A nanobody against an archaeal AMMECR1 domain protein

The surface this nanobody covers is made of short stretches of helix and the loops beside them, with acidic side chains set among hydrophobic ones. It belongs to an AMMECR1 domain-containing protein from Archaea, and the sequence used here may be just one domain of it.

Target: MEVTILTKPEPYSEPKKMLPDLVRIGRDGLIVSRGPFSGLLLPQVAPECGFDAMDFLSQTCLKAGLPPDAWLDEDTEVQHFEAQIFAEAAPEREVIEKSYADTTCGT

Starting nanobody: QVQLQESGGGLVQPGGSLRLSCAASGTTFSRKLLGWYRQAPGKERELVASIASSGLTYYAESVEGRFTISRDNVKNTLYLQMNSLKPEDTAMYYCRDALSNSWGQGTQVTVSS

Predicted starting complex, target first:
């Protein structure tokens, strides 16, 4: 039996304009939120869709119902997390289930 | 720092076409998120189209199929080809470099019979 566990989402501490250099394609998932708007993309989405880091940030904004450049705004929170596959749930890790995780390319 | 200069706006009849240009200096387009925004009287500024360094493009639903964003990395220039223009497209159009949060001065597009 396989279980996918998400690490606890953490905000980036760096300035917003540095985010394209910090997002690790294939390792990081993203959560974008601003007020009532939020969206999540899993780490595998970017390599499966051929997104570079800037595309991945932009697509996560679109998933949240925000403009594709919203991740640069100070009112927009950008969090990162990892997804890991375990035979059993890992201790001390948060489990986050989001319906947003099934976003596909070009939708 | 990035400096942006729009051009190509004007008065056009419904169904007509215009091509907007945005010249950038001080840096190149090859690694930036660039976009065209517009603001009509009494409305909030809205994203019209954007293009990422990968070449991936995004369009507002209201302009998809009619507008085309493109870039020329050699000339360091961003373009917006606007076809099948409608009166609703009347607005001030702005070029933006999202990473530096730099805006051009805007170019007016007026679609009127």
């Amino acid at each position: 039996m396989e279980v996918t566990i998400l690490t606890k989402p953490e905000p980036y501490s760096e300035p917003k304009k540095m985010l394209p250099d910090l997002v690790r394609i294939g390792r990081d998932g993203l959560i974008v939120s601003r007020g009532p708007f939020s969206g999540l993309l899993l780490p595998q989405v970017a390599p499966e869709c051929g997104f570079d880091a800037m595309d991945f940030l932009s697509q996560t904004c679109l998933k949240a119902g925000l403009p594709p450049d919203a991740w640069l705004d100070e009112d927009t929170e950008v969090q990162h997390f990892e997804a890991q596959i375990f035979a059993e749930a890992a201790p001390e890790r948060e489990v986050i289930e989001k319906s947003y995780a099934d976003t596909t390319c070009g939708t | 720092q990035v400096q942006l200069q729009e051009s190509g706006g004007g008065l056009v009849q419904p169904g007509g076409s215009l091509r907007l240009s945005c010249a950038a200096s001080g840096t190149t387009f090859s690694r930036k998120l660039l976009g065209w925004y517009r603001q009509a009287p009494g409305k909030e500024r809205e994203l019209v189209a954007s293009i990422a360094s990968s070449g991936l493009t995004y369009y507002a639903e209201s302009v998809e199929g009619r507008f085309t964003i493109s870039r020329d990395n050699v000339k360091n220039t961003l373009y917006l080809q606007m076809n099948s223009l409608k009166p609703e497209d009347t607005a001030m159009y702005y070029c933006r470099d999202a990473l530096s949060n730099s805006w051009g001065q805007g170019t007016q597009v007026t679609v009127s019979s």

All structures and outcomes here come from computational prediction, and none is measured. Residues are numbered sequentially along each chain, not by an antibody scheme.

In the starting model, the binder's CDR2 lies along a target helix: S54 hydrogen-bonds to target D55, L56 rests against the same aspartate, and Y58 covers target L62 and P68. Binder L47 also meets P68, while binder Y37 and R96 hold target D69 by a hydrogen bond and a salt bridge. Binder L33 and L99 sit against target M54, with L99 also reaching target K17. This sequence is the first lead, and each substitution below is made in the binder.

Does Y58W favor binding or disfavor it?

Result: Neither, the prediction suggests. The larger ring keeps target L62 and P68 and adds P67, but binder S54 and L56 lose their hold on target D55. The gain and losses may cancel, and Y58 stays.

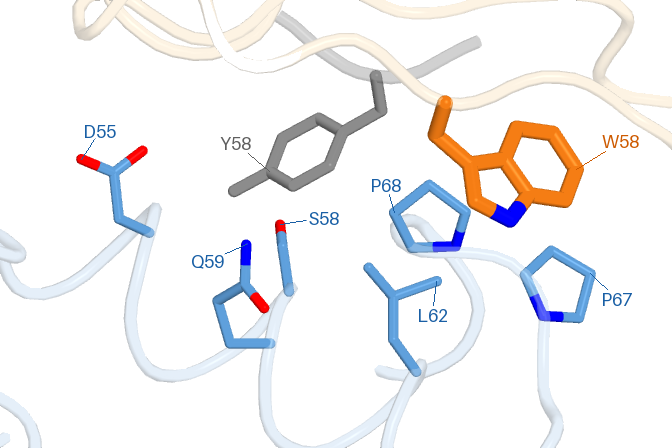
Y58W near target L62, P67 and P68, with the old side chain in gray, the new in orange and target residues in blue. Each close-up shows one of several predicted models, with close polar atoms joined by dashes; the text goes by what most predictions agree on, which may be fewer bonds.

Following S50R+Y58S+R96N, how does the binder compare with the current lead?

Result: It is predicted to bind worse, and the model cannot place it reliably. The substitutions remove the ring on target L62 and P68 and the salt bridge to target D69, and put a long, charged side chain beside P68. Any of these could be responsible.

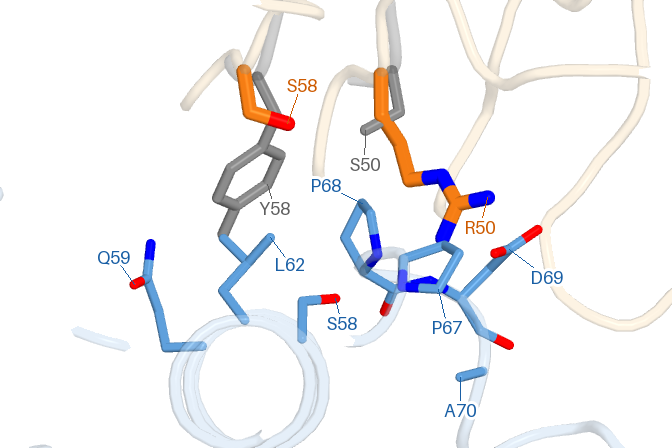
Y58S and S50R near target L62, P68 and D69, with the variant laid onto the earlier design's pose.

Would ordering R31K+L33M+Y58I give me a better binder than I have now?

Result: No, a worse one is predicted, with no dependable binding position. Binder R31 has no stable contact to lose, whereas L33 meets target M54 and Y58 meets target L62 and P68. Both replacements are hydrophobic, so shape may matter here.

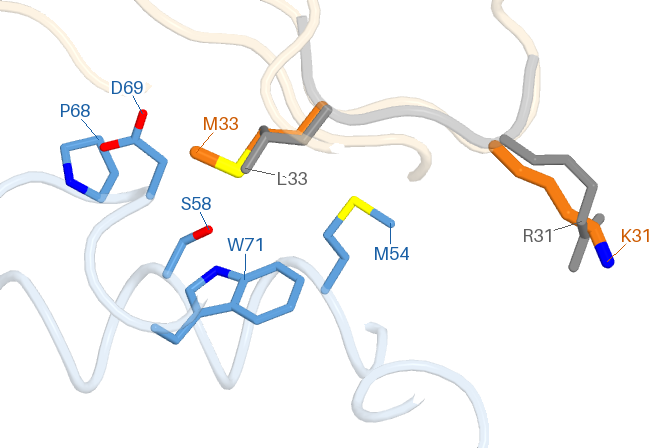
L33M and R31K near target M54, P68, D69 and W71.

Would the K32T+S53N variant bind the target more weakly than the current lead, or more strongly?

Result: More strongly, by the prediction, and it becomes the lead. In CDR1, K32 only grazes target M54, while the compact T32 settles against it. N53 gives up the serine's faint touch on target D52. The contacts point toward threonine, but neither substitution is tested alone.

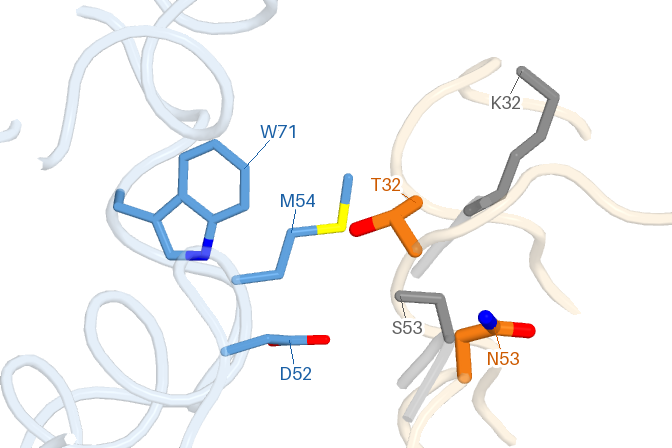
K32T and S53N near target D52, M54 and W71.

Does S54N favor binding or disfavor it?

Result: It disfavors it in the model, which no longer settles on an arrangement. The serine hydrogen-bonds to target D55, and the longer asparagine may be unable to reproduce that bond in this version of CDR2.

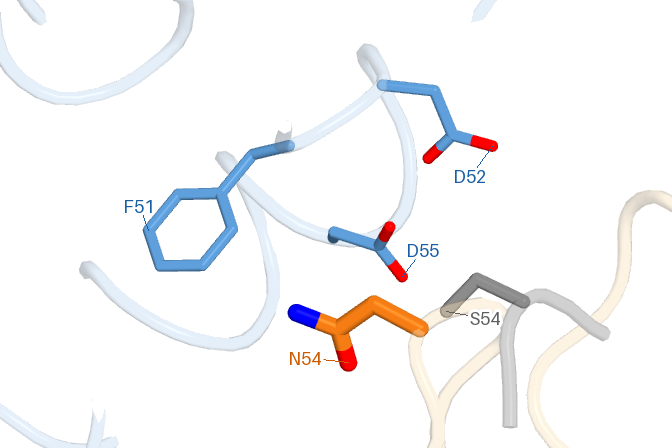
S54N near target F51, D52 and D55.

Following T32K+S54G, how does the binder compare with the current lead?

Result: Its predicted binding is worse, and its placement is uncertain. Lysine replaces the threonine lying on target M54, and glycine removes the hydroxyl that bonds to target D55. Either loss could matter.

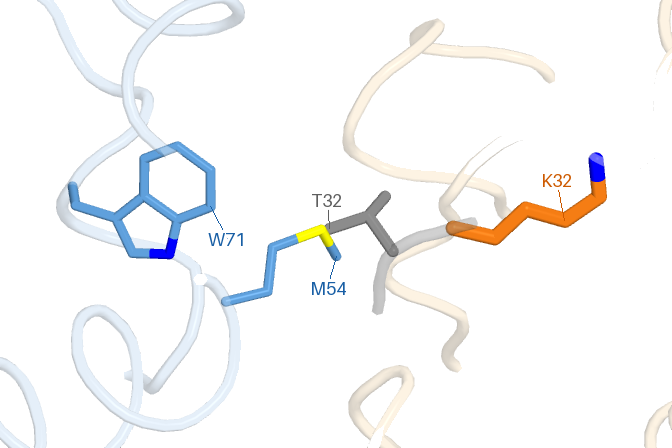
T32K near target M54 and W71.

Would ordering L33N+Y58L give me a better binder?

Result: No, a much worse one is expected, and no trustworthy complex emerges. In the current lead, binder L33 lies against target P68 and D69, and Y58 against target L62 and P68. A polar amide and a smaller side chain plausibly weaken the cover on both sides of that proline.

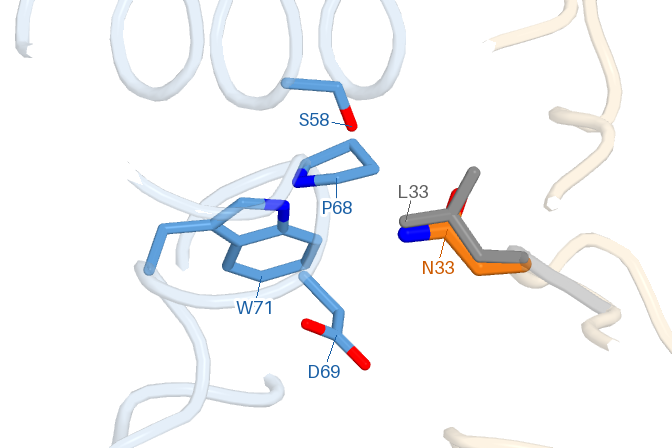
L33N near target P68, D69 and W71, with the variant laid onto the earlier design's pose.

Would the T32V+A52L variant bind more weakly or more strongly?

Result: More strongly, the model says, and it takes over as lead. Where A52 hardly reaches target D55, leucine extends across target D55, S58 and Q59. Binder N53 gains a hydrogen bond to target D52, and both N53 and S54 gain backbone hydrogen bonds with D55. V32 loosens on target M54, so a better-seated CDR2 is the likelier explanation, though the substitutions are not separated.

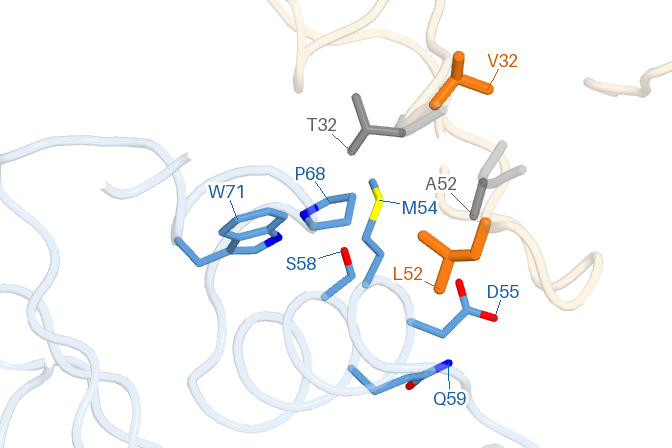
A52L and T32V near target M54, D55, S58 and Q59.

Does L56Y favor binding or disfavor it?

Result: It favors it in the prediction, giving a new lead. The leucine only skims target F51 and Q59, while tyrosine reaches target L62. As the sole substitution it earns the credit, probably because its ring joins binder Y58 in shielding that hydrophobic side chain from water.

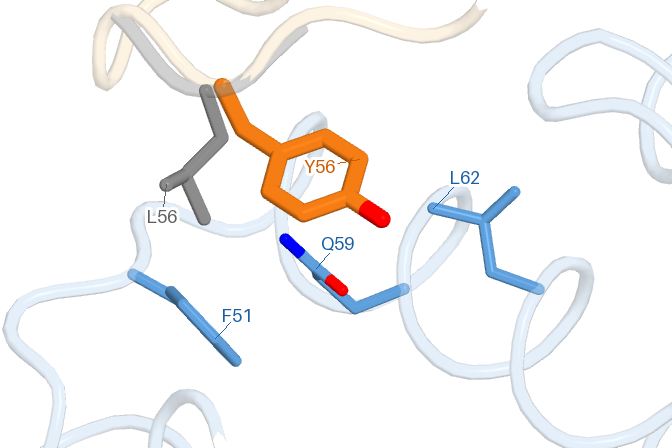
L56Y near target F51, Q59 and L62.

Following N53S+Y56L, how does the binder compare with the current lead?

Result: It is predicted to bind far worse. Position 56 loses target L62. S53 still bonds to target D52, but the backbone bonds from binder positions 53 and 54 to target D55 disappear, as does the contact of binder L52 with target Q59. CDR2 seems to loosen as a whole.

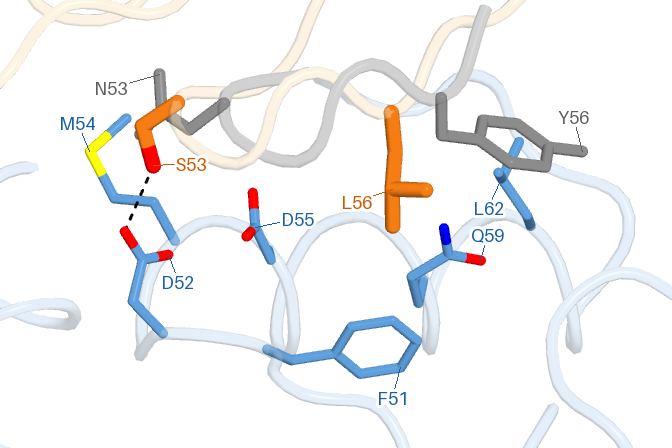
N53S and Y56L near target D52, D55, Q59 and L62.

Would ordering S50A+R96F give me a better binder?

Result: No, the model expects a much worse one. Alanine brushes target P68 just as serine does, but phenylalanine makes no lasting contact in place of arginine's salt bridge to target D69. Leaving that carboxylate without a positive partner is the likely cost.

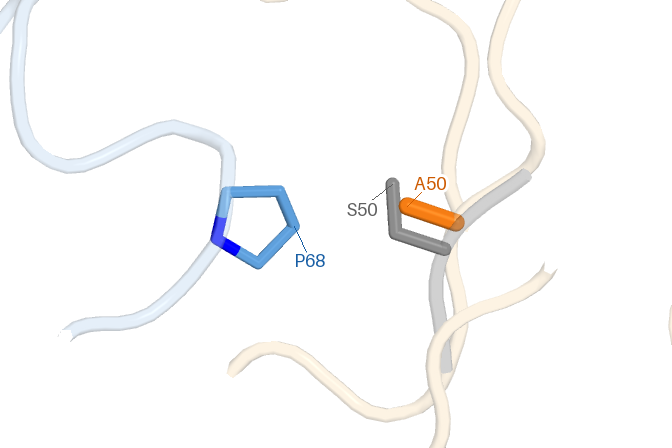
S50A beside target P68.

Would the L52F+N53S variant bind more weakly or more strongly?

Result: More weakly, according to the prediction. F52 keeps the leucine's contacts and adds target L62 and P68, while S53 hydrogen-bonds to both target D52 and D55. The contacts do not explain the decline, and a larger footprint evidently need not mean a better design.

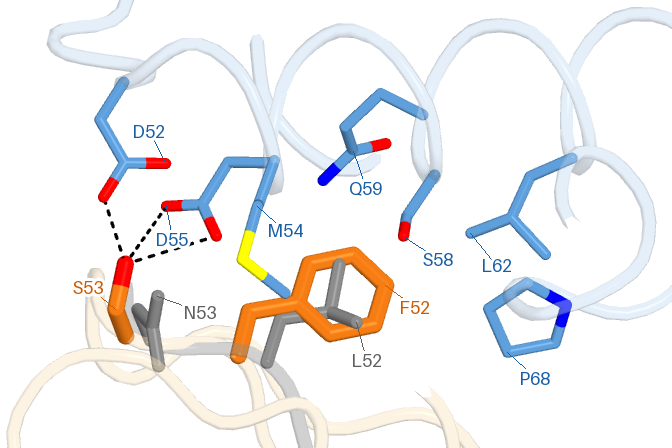
L52F and N53S near target D52, D55, S58, Q59, L62 and P68.

Does S50M+S54N favor binding or disfavor it?

Result: Neither, as modeled, so the lead stands. M50 fills in against target P68 and D69, but binder L47 loses P68. N54 keeps the backbone bond to target D55 and trades the serine's side-chain bond for simple contact, while binder L52 slips off D55.

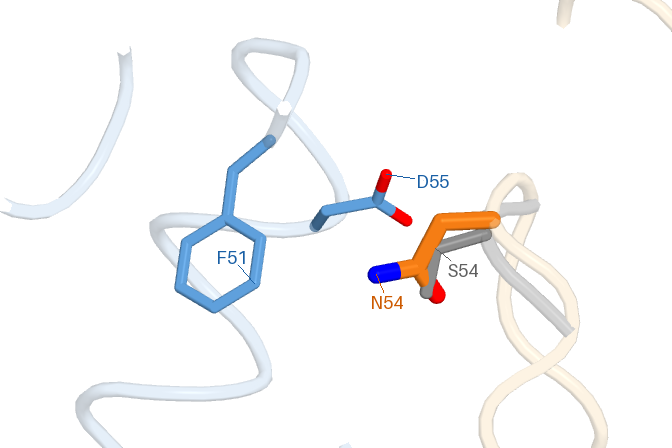
S54N near target F51 and D55.

Following S50M alone, how does the binder compare with the current lead?

Result: It is predicted to bind comparably and is not kept. Methionine again gains target P68 and D69 as binder L47 loses P68, apparently exchanging one contact for another. Together with the previous design, this suggests S54N is roughly neutral in this background.

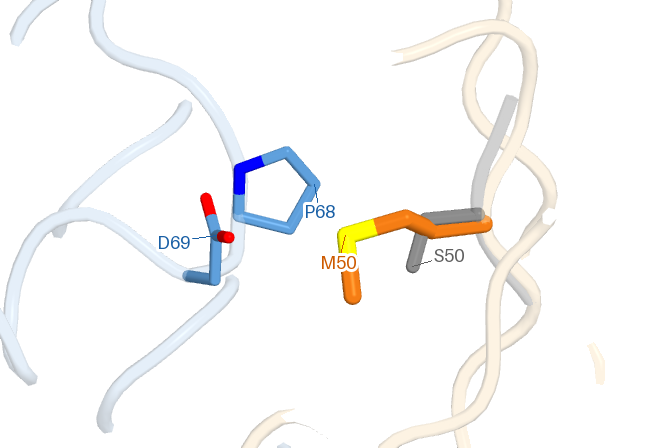
S50M near target P68 and D69.

Would ordering V32T+L34V+S54N give me a better binder?

Result: Yes, a better one is predicted, and it becomes the lead. T32 remains marginal on target M54, position 34 stays off the target, and N54 keeps only the backbone bond to target D55. Nearby, binder L33 gains target W71, while binder R31 loses a salt bridge to target D21. A small shift in CDR1 may be responsible, but no one substitution can be credited.

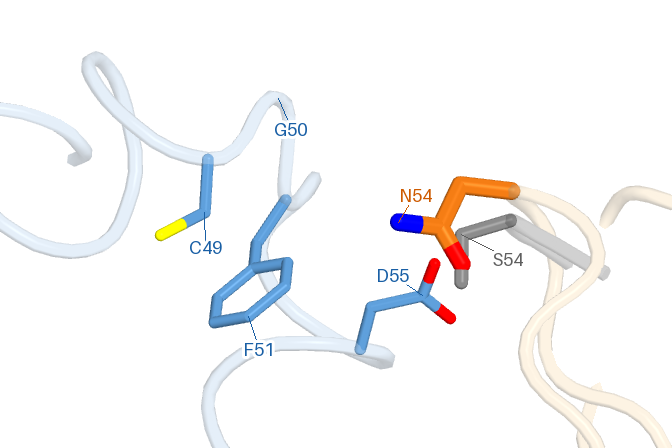
S54N near target C49, G50, F51 and D55.

Would the N54H+L99F variant bind more weakly or more strongly?

Result: More weakly, in the model. H54 spreads over target F51, D55 and Q59 with added hydrogen bonds, and F99 adds target P20 and W71. Binder R31 regains target D21 and meets target M54. Against all this, binder L33 loses W71. The phenylalanine may displace it, but the contacts do not clearly account for the outcome.

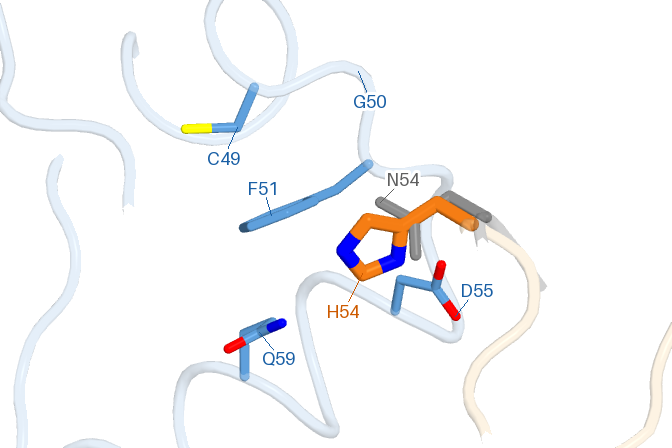
N54H near target F51, D55 and Q59.

Does N54Y+L99D favor binding or disfavor it?

Result: It strongly disfavors it in the prediction, leaving the binder's position unresolved. Aspartate puts a charge where leucine lies against target K17 and M54, and it is a poor partner for methionine. The bulky tyrosine could also disturb the backbone bond to target D55.

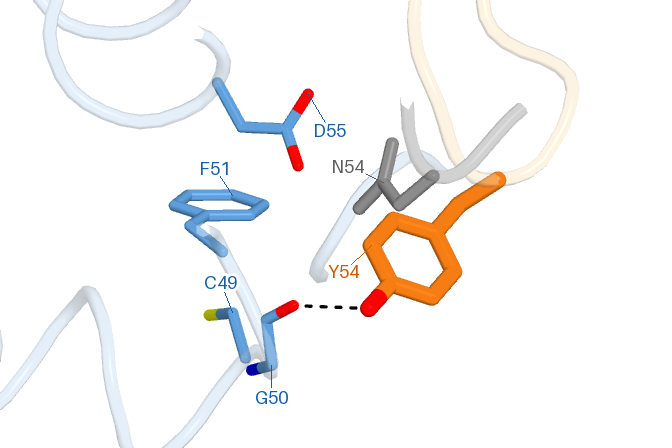
N54Y near target C49, G50, F51 and D55.

Following V34A+N54S+Y56N, how does the binder compare with the current lead?

Result: It is expected to bind worse. S54 restores a side-chain bond to target D55, but N56 falls short of target L62, only grazing target F51 and Q59. A34 stays off the target, and neighboring binder L33 loses target W71. The lost hydrophobic contacts probably outweigh the extra bond.

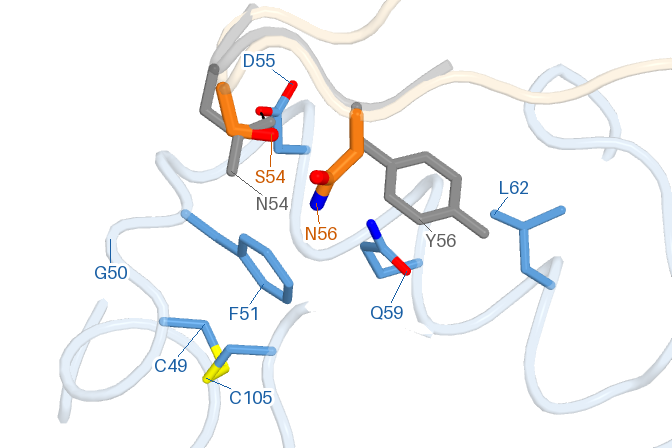
N54S and Y56N near target F51, D55, Q59 and L62.

Would ordering N53S+Y56L on the current lead give me a better binder?

Result: No, a far worse one is predicted. This time S53 keeps the backbone bond to target D55 and bonds to both target aspartates, D52 and D55, though it loses the asparagine's snug contact with them. L56 again misses target L62, and binder L33 loses target W71. Preserving the hydrogen bonds does not appear to be enough.

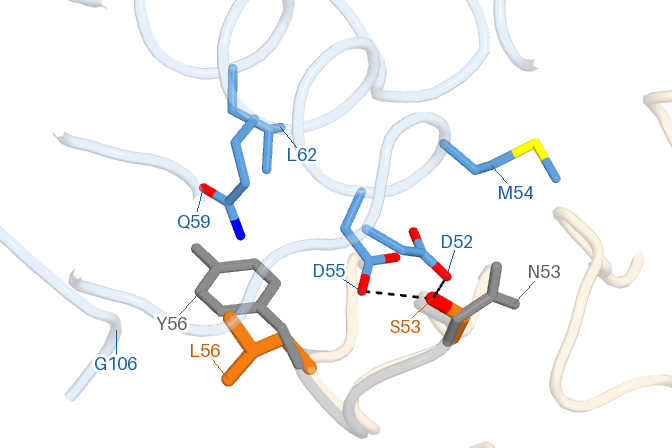
N53S and Y56L near target D52, D55, Q59 and L62.

The best design overall carries K32T+L34V+A52L+S53N+S54N+L56Y. It is predicted to bind far better than the starting nanobody, and its interface is modeled with confidence.

Final nanobody: QVQLQESGGGLVQPGGSLRLSCAASGTTFSRTLVGWYRQAPGKERELVASILNNGYTYYAESVEGRFTISRDNVKNTLYLQMNSLKPEDTAMYYCRDALSNSWGQGTQVTVSS

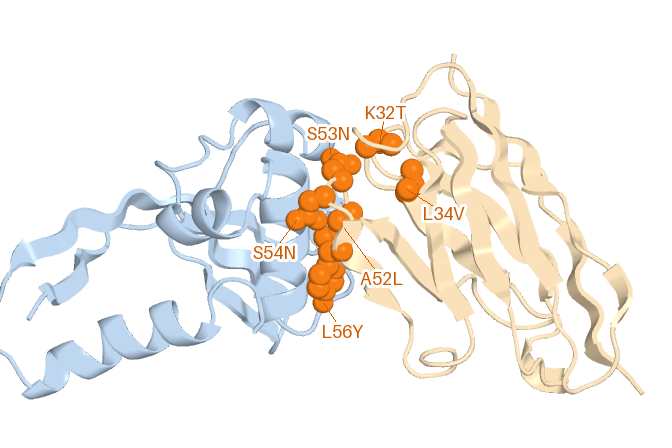
The whole final complex, with the target in pale blue, the binder in pale orange and side chains that differ from the start as orange spheres.

The predictions favor a CDR2 that fits closely along the target helix. That means leucine at binder position 52 against target D55, S58 and Q59, asparagine at 53 bonding to target D52, and backbone bonds from 53 and 54 to D55. Serine or asparagine can serve at 54, depending on the surrounding sequence. Target L62 is best covered by aromatic rings at binder 56 and 58. Tyrosine at 56 has the clearest individual support, and tryptophan at 58 offers no gain over tyrosine.

Around target P68 and D69, the predictions favor keeping binder L47, the hydrogen bond from Y37 and the positive charge of R96. They also favor leucine at binder 33 against target D69 and W71, leucine at 99 against target K17 and M54, and a compact threonine or valine at 32.

The changes to avoid, mostly judged from combined substitutions, are losing the rings at binder 56 or 58, removing R96, and putting polar or charged side chains at 33 or 99. Extra bulk at 50, 52, 54 or 99 brings no predicted improvement in these designs, even where it touches more of the target.